Sequential residue replacements in a helical minibinder against an AIDA repeat-containing protein from Salmonella enterica

The target was the AIDA repeat-containing protein of Salmonella enterica, and the sequence used may be one domain of it.

Target sequence: VNSGGTQTLFDGAVSENAIINNSGVQNVSSGAVANSTTLNSGGTQHVRAGGSASGTIINASGLQNILSGGSAVSAVVNNAGTQTVNNGGHALNTVVSSGGFQRVSAGGVATGTTITNGGFQNVSSGGRTVSTTVNSGGTQTLFDGAVSENAIINNSGVQNVSSGA

Starting binder, the first reference: SEEEEEEDDERERLLLQYLAEALEDFREILRMFRRSRGSSGRRRRDILRVVGATLGNLGRAAASFARFQARRRRKRRRQ

In silico complex, binder last:
Amino acid sequence: VNSGGTQTLFDGAVSENAIINNSGVQNVSSGAVANSTTLNSGGTQHVRAGGSASGTIINASGLQNILSGGSAVSAVVNNAGTQTVNNGGHALNTVVSSGGFQRVSAGGVATGTTITNGGFQNVSSGGRTVSTTVNSGGTQTLFDGAVSENAIINNSGVQNVSSGA
Amino acid sequence: SEEEEEEDDERERLLLQYLAEALEDFREILRMFRRSRGSSGRRRRDILRVVGATLGNLGRAAASFARFQARRRRKRRRQ
């Protein structure tokens, strides 16, 4: 159990089922893999160059920060948790619901995100999303210069698009 | 140690970057809301929901930075 400390993974290290609470930090880099990490109580996961995270659950104001060269697969973002996809980062198959927040920054790419039931995705200028599905209660917002390709907006799903007049 | 300070400097940089980006998002969604004047009530409500969510995210970013600074200040007093 990681409580308030820092866990740093590199050189092919593998972490299984870590729990990051009380503003603890997990760093994942250089070929390391973090599987099934849970972020609660302000816990933070930094996925750096060459690092991979799979199945991260982000709750309770937790933050998954995907940096240049980092990758995250199948993250779940709930309960005021945030996933940030920075320049050069990539997120695949993220699910965002229940007040969760995915932010795609300039140069970041999110593929296959599903947004439902109170989830939010904001795509900044220069950010890119591919195949985002917005279900009932979910919201995708595209700022000027953002790119959303092949989005599917179902029933009561919302897409807010910044428009040039 | 020097390695700890460098690591703390990097964490500070990342938290400031996160805070700055959260602030930019909030500014952008407020601009979108202001420019939606004259749009349907439904469209304005949908944007306003994002204003609220983005403000919440900004608050969380600020809190994370403040907690980090407090911890760093305590660490330095002990060292």

All structures and binding outcomes described here were computed by models; none was measured in an experiment.

The first candidate carried E7T/D25Q, both in helix 1 of the binder. E7 made only light contact with the target's T6, T8 and N27. D25 lay against the target's R103 and F143, formed a salt bridge with R103 and hydrogen-bonded to S124. For the E7T/D25Q variant, we would expect binding to be much weaker than the reference's, so the reference was kept. The model did not settle on a reliable placement, which leaves no new contacts to read. A likely reason is that glutamine, being uncharged, cannot form the salt bridge with R103.

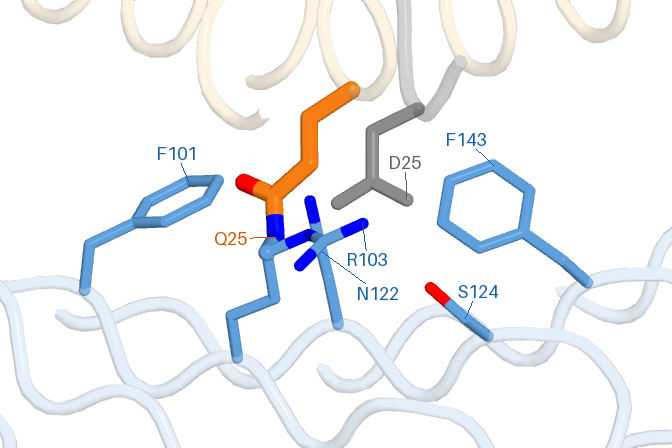
Close-up of D25Q, with the old side chain in gray, the new one in orange and the target's F101, R103, N122, S124 and F143 in blue. Only one of the repeated predictions is pictured each time, with dashes for its possible hydrogen bonds; the description keeps to bonds found in a majority of the models.

The next candidate carried Y18R/E28I, again in helix 1. Y18 rested against the target's L63, and E28 lay against F143. Compared with the reference, Y18R/E28I was predicted to reduce affinity for the target severely, and it was not adopted. No dependable pose was obtained. The arginine may have been unwelcome because it brought positive charge to a face of the target that already holds R103, although the pairing leaves the share of each replacement open.

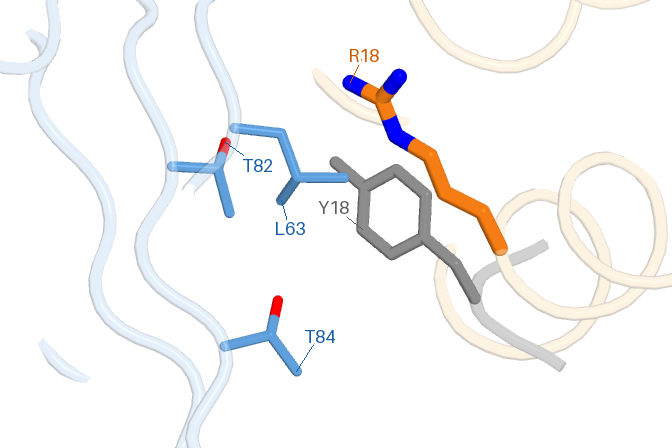
Close-up of Y18R with the target's L63, T82 and T84.

N57S/S64K followed, both in helix 2. N57 hydrogen-bonded to the target's T82 and lay against F101, whereas S64 had no lasting contact with the target. In mutant N57S/S64K, predicted target binding was enhanced, and this candidate became the reference. S57 stayed against F101 and hydrogen-bonded to R103 instead of T82. K64 hydrogen-bonded to T44 and to the backbone of G42, and lay along L63. The gain probably owed something to the longer, polar-tipped lysine making contacts where serine had made none, but the two replacements were not separated.

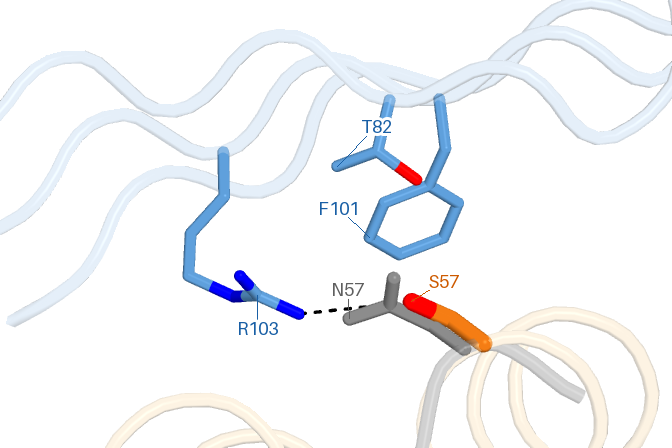
Close-up of N57S with the target's T82, F101 and R103.

E7R/R11A changed two positions near the start of helix 1. E7 brushed the target's T6, T8 and N27, and R11 had similarly slight contact with G4, T6 and V25. Under E7R/R11A, the predicted affinity of the binder did not move appreciably, and the reference stayed in place. Neither new residue held a lasting contact. Since the old side chains had contributed little visible contact, there was probably little to lose.

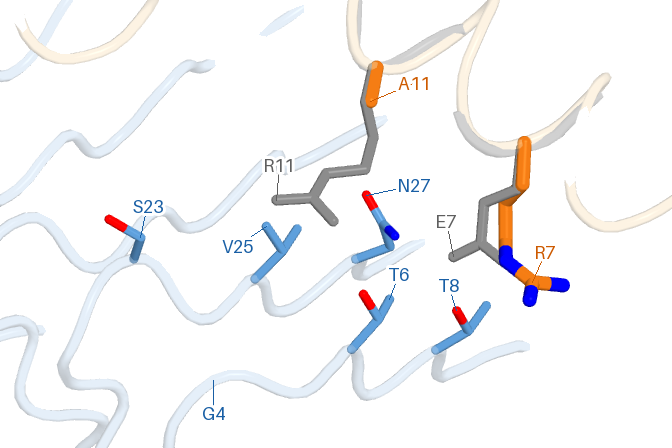
Close-up of E7R and R11A with the target's G4, T6, T8, S23, V25 and N27.

The candidate L14S/I29Y altered two nonpolar residues of helix 1. L14 sat against the target's H46 and L67, and I29 against F143. For the L14S/I29Y variant, we would expect binding to be much weaker than the reference's, and it was set aside. The predicted placement was too uncertain to assign new contacts. Serine is smaller and more polar than leucine, so lost nonpolar contact at position 14 is a plausible contributor; the effect of I29Y cannot be isolated here.

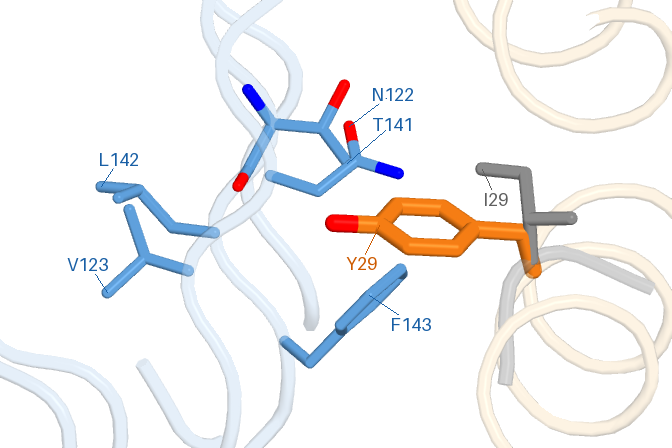
Close-up of I29Y, laid onto the earlier design's pose, with the target's N122, V123, T141, L142 and F143.

E21D/E28A came next in helix 1. E21 lightly touched the target's T84, N86, R103 and S105, while E28 lay against F143. Compared with the reference, E21D/E28A was predicted to preserve affinity for the target, and the reference was unchanged. D21 still lightly touched N86, R103 and S105, and A28 remained against F143. The near-complete survival of these contacts, with the acidic charge at position 21 retained, fits the flat outcome.

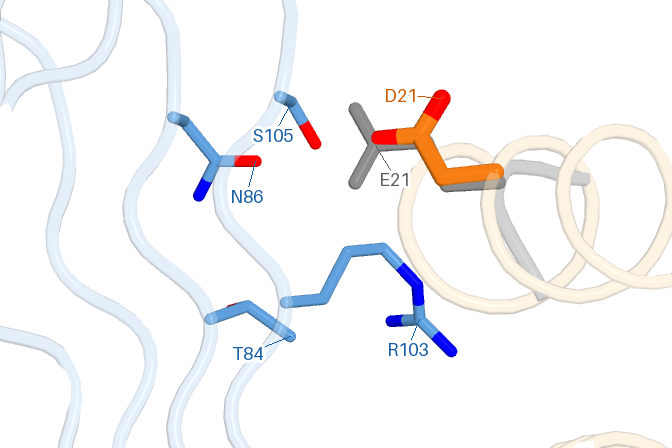
Close-up of E21D with the target's T84, N86, R103 and S105.

I29F/R43Y paired one position in each helix. I29 lay against the target's F143, and the side chain of R43, in helix 2, hydrogen-bonded to the backbone of V161. In mutant I29F/R43Y, predicted target binding was greatly diminished, so the candidate was dropped. No trustworthy pose emerged. Phenylalanine is bulkier than isoleucine and may have fitted poorly beside F143, but the loss of R43 could equally have mattered.

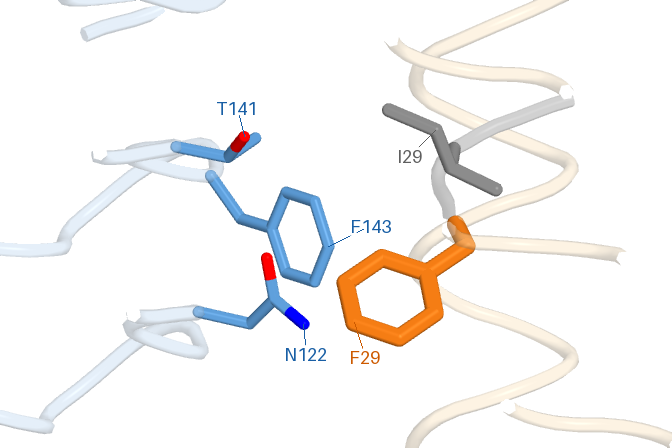
Close-up of I29F with the target's N122, T141 and F143.

Q17E/V50I also spanned both helices. Q17 made slight contact with the target's N86, and V50, in helix 2, lay against F120. Under Q17E/V50I, the predicted affinity of the binder moved sharply downward, and the reference was retained. E17 had no lasting contact. I50 left F120 and lay against T139, T141 and N160. Elsewhere, the binder's D25 exchanged its contacts with N122 for a hydrogen bond to S124, R31 formed a salt bridge with D144, and E28 came near that same aspartate. The larger isoleucine may have disturbed the fit around F120, although Q17E changed at the same time.

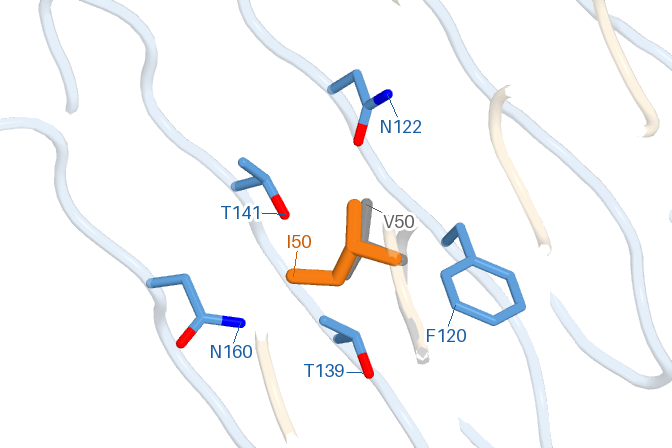
Close-up of V50I with the target's F120, N122, T139, T141 and N160.

E21K/D25S returned to helix 1. E21 was in light contact with the target's T84, N86, R103 and S105; D25 lay against R103 and N122, with a salt bridge to the former and a hydrogen bond to the latter. For the E21K/D25S variant, we would expect binding to be much weaker than the reference's, and it was not carried forward. Its placement was not predicted reliably. The charge pattern offers a likely reason: serine cannot pair with R103 as aspartate does, and lysine adds a like charge nearby.

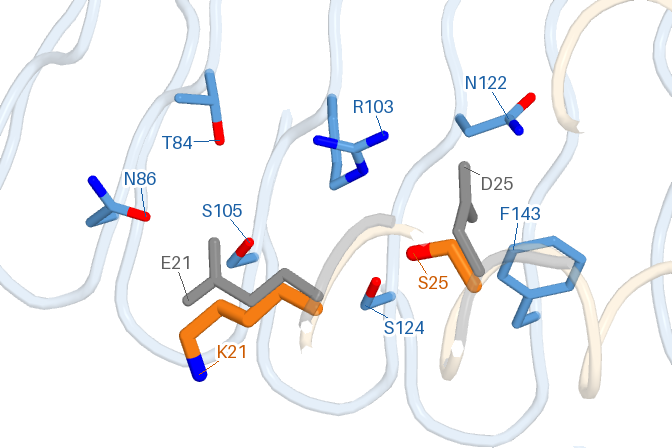
Close-up of E21K and D25S, laid onto the earlier design's pose, with the target's T84, N86, R103, S105, N122, S124 and F143.

R11M/M32N changed both ends of helix 1's contact surface. R11 had slight contact with the target's G4, T6 and V25, and M32 lay against T141, F143 and S162. Compared with the reference, R11M/M32N was predicted to reduce affinity for the target, and the reference stood. M11 gained contact with H46, while N32 kept only a hydrogen bond to S162. The loss probably reflects asparagine being shorter and more polar than methionine, which left T141 and F143 without their former contact.

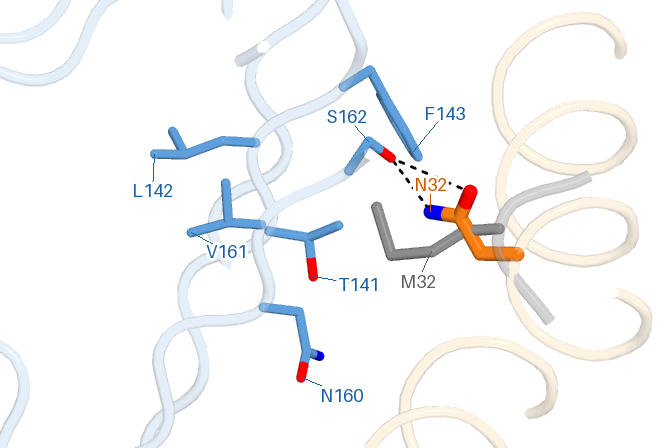
Close-up of M32N with the target's T141, L142, F143, N160, V161 and S162.

D46F/A53D altered two helix 2 positions. D46 lay against the target's V158, and A53 against F120. In mutant D46F/A53D, predicted target binding was greatly diminished, and the reference did not change. The model gave no pose firm enough to interpret. One plausible cause is the charged aspartate placed close to the nonpolar F120, though the bulky phenylalanine at position 46 cannot be excluded.

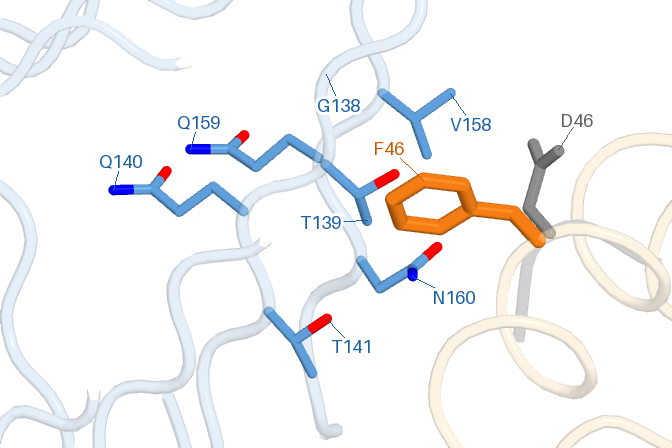
Close-up of D46F, laid onto the earlier design's pose, with the target's G138, T139, Q140, T141, V158, Q159 and N160.

R11H/E21L was tried in helix 1. R11 touched the target's G4, T6 and V25 only slightly, and E21 had equally light contact with T84, N86, R103 and S105. Under R11H/E21L, the predicted affinity of the binder moved upward, and this candidate became the reference. H11 lay against V25, T44 and H46 and hydrogen-bonded to H46, while L21 settled against S105. Two loosely engaged positions thus gained firmer contacts, a likely source of the improvement, with the credit shared between them.

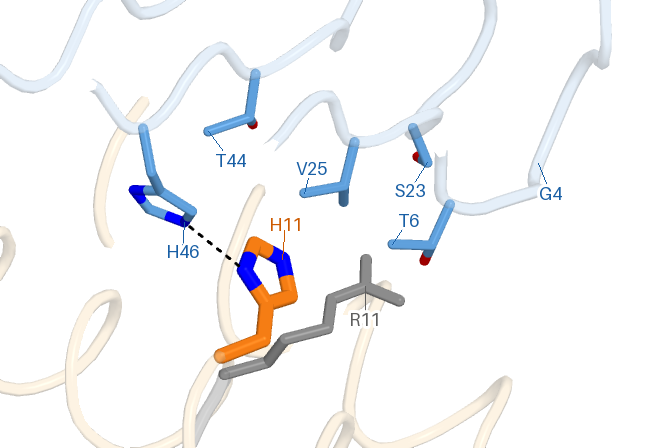
Close-up of R11H with the target's G4, T6, S23, V25, T44 and H46.

Y18E/D46N changed one residue in each helix. Y18 lay against the target's L63 and T82, and D46 against V158. For the Y18E/D46N variant, we would expect binding to be stronger than the reference's, and it took over as the reference. E18 contacted L63 and T84, hydrogen-bonded to T84 and formed a salt bridge with R103; N46 stayed against V158. D25 moved its hydrogen bond from N122 to S124, and K64 added one to the backbone of S61. The new pairing of opposite charges at R103 is a likely contributor, though D46N was not tested alone.

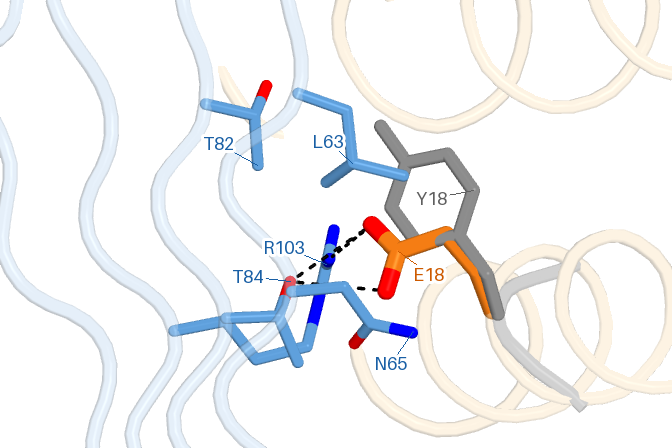
Close-up of Y18E with the target's L63, N65, T82, T84 and R103.

E28L/T54S again paired the two helices. E28 lay against the target's F143, and T54, in helix 2, hydrogen-bonded to N122. Compared with the reference, E28L/T54S was predicted to preserve affinity for the target, and the reference was left as it was. L28 kept the contact with F143 and S54 kept the hydrogen bond to N122. Serine retains threonine's hydroxyl group, which is consistent with the small effect.

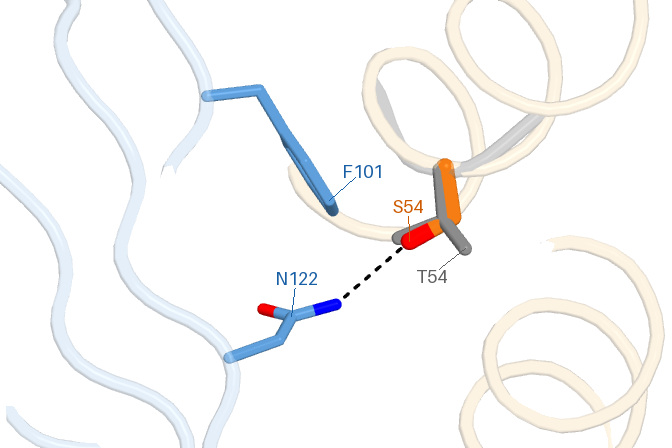
Close-up of T54S with the target's F101 and N122.

D25Y/R31N changed two residues of helix 1. D25 lay against the target's R103, held a salt bridge with it and hydrogen-bonded to S124; R31 had slight contact with D144. In mutant D25Y/R31N, predicted target binding was greatly diminished, and the reference was kept. Y25 lay against R103, N122, S124 and F143, and hydrogen-bonded to S124 and to the backbone of V104 and S105. N31 had no lasting contact, R35 gained a hydrogen bond to S162, and K64 lost its contact with L63. The lost salt bridge may explain part of the drop, but the contacts do not fully account for its size.

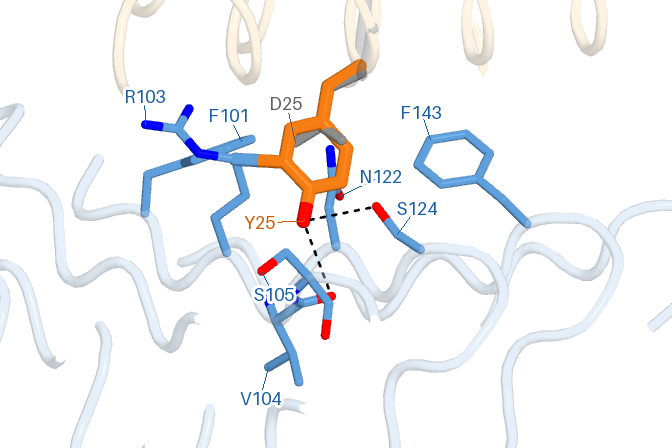
Close-up of D25Y with the target's F101, R103, V104, S105, N122, S124 and F143.

The best design overall was therefore the Y18E/D46N candidate, which also carried N57S/S64K and R11H/E21L. It was predicted to bind far more strongly than the starting binder.

Best binder sequence: SEEEEEEDDEHERLLLQELALALEDFREILRMFRRSRGSSGRRRRNILRVVGATLGSLGRAAAKFARFQARRRRKRRRQ

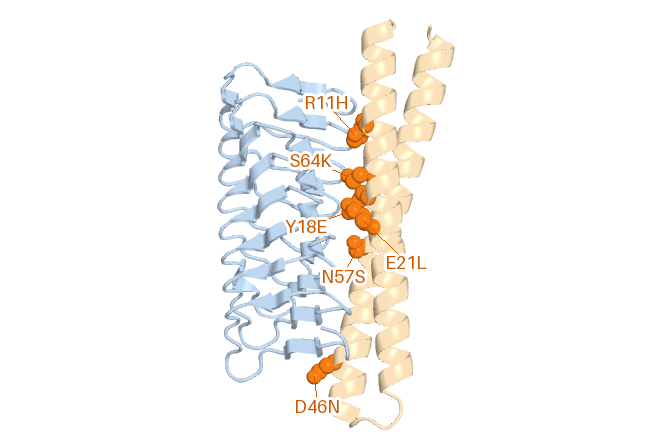
The whole final complex, with the target in pale blue, the binder in pale orange and the side chains that differ from the start as orange spheres.

Taken together, the predictions favor a binder that meets the target's R103 with acidic side chains. D25 is the clearest case: glutamine, serine and tyrosine all accompanied large predicted losses, each alongside a second replacement, and tyrosine's many contacts did not compensate. At position 18, glutamate appeared in an improved pair and arginine in a much weaker one. At position 21, aspartate was tolerated and leucine appeared in an improved pair, whereas lysine appeared in a much weaker one. Added positive charge near R103 is therefore best avoided.

Along helix 1, the predictions favor nonpolar side chains at L14, I29 and M32, facing H46, L67, T141 and F143. Isoleucine seems preferable to phenylalanine or tyrosine at position 29, though neither was tested alone. Position 28 is more forgiving, since alanine and leucine both kept predicted affinity level. At position 11, histidine looks promising beside V25, T44 and H46, while alanine was merely tolerated.

Along helix 2, the predictions favor keeping V50 and A53 small and uncharged near F101 and F120, a hydroxyl side chain at position 54 for N122, and asparagine rather than phenylalanine at position 46 beside V158. Serine at 57 and lysine at 64 improved the prediction together, the lysine reaching L63, T44 and the backbone of G42 and S61. Because nearly every result came from a pair, these preferences are best treated as hypotheses for single-replacement tests.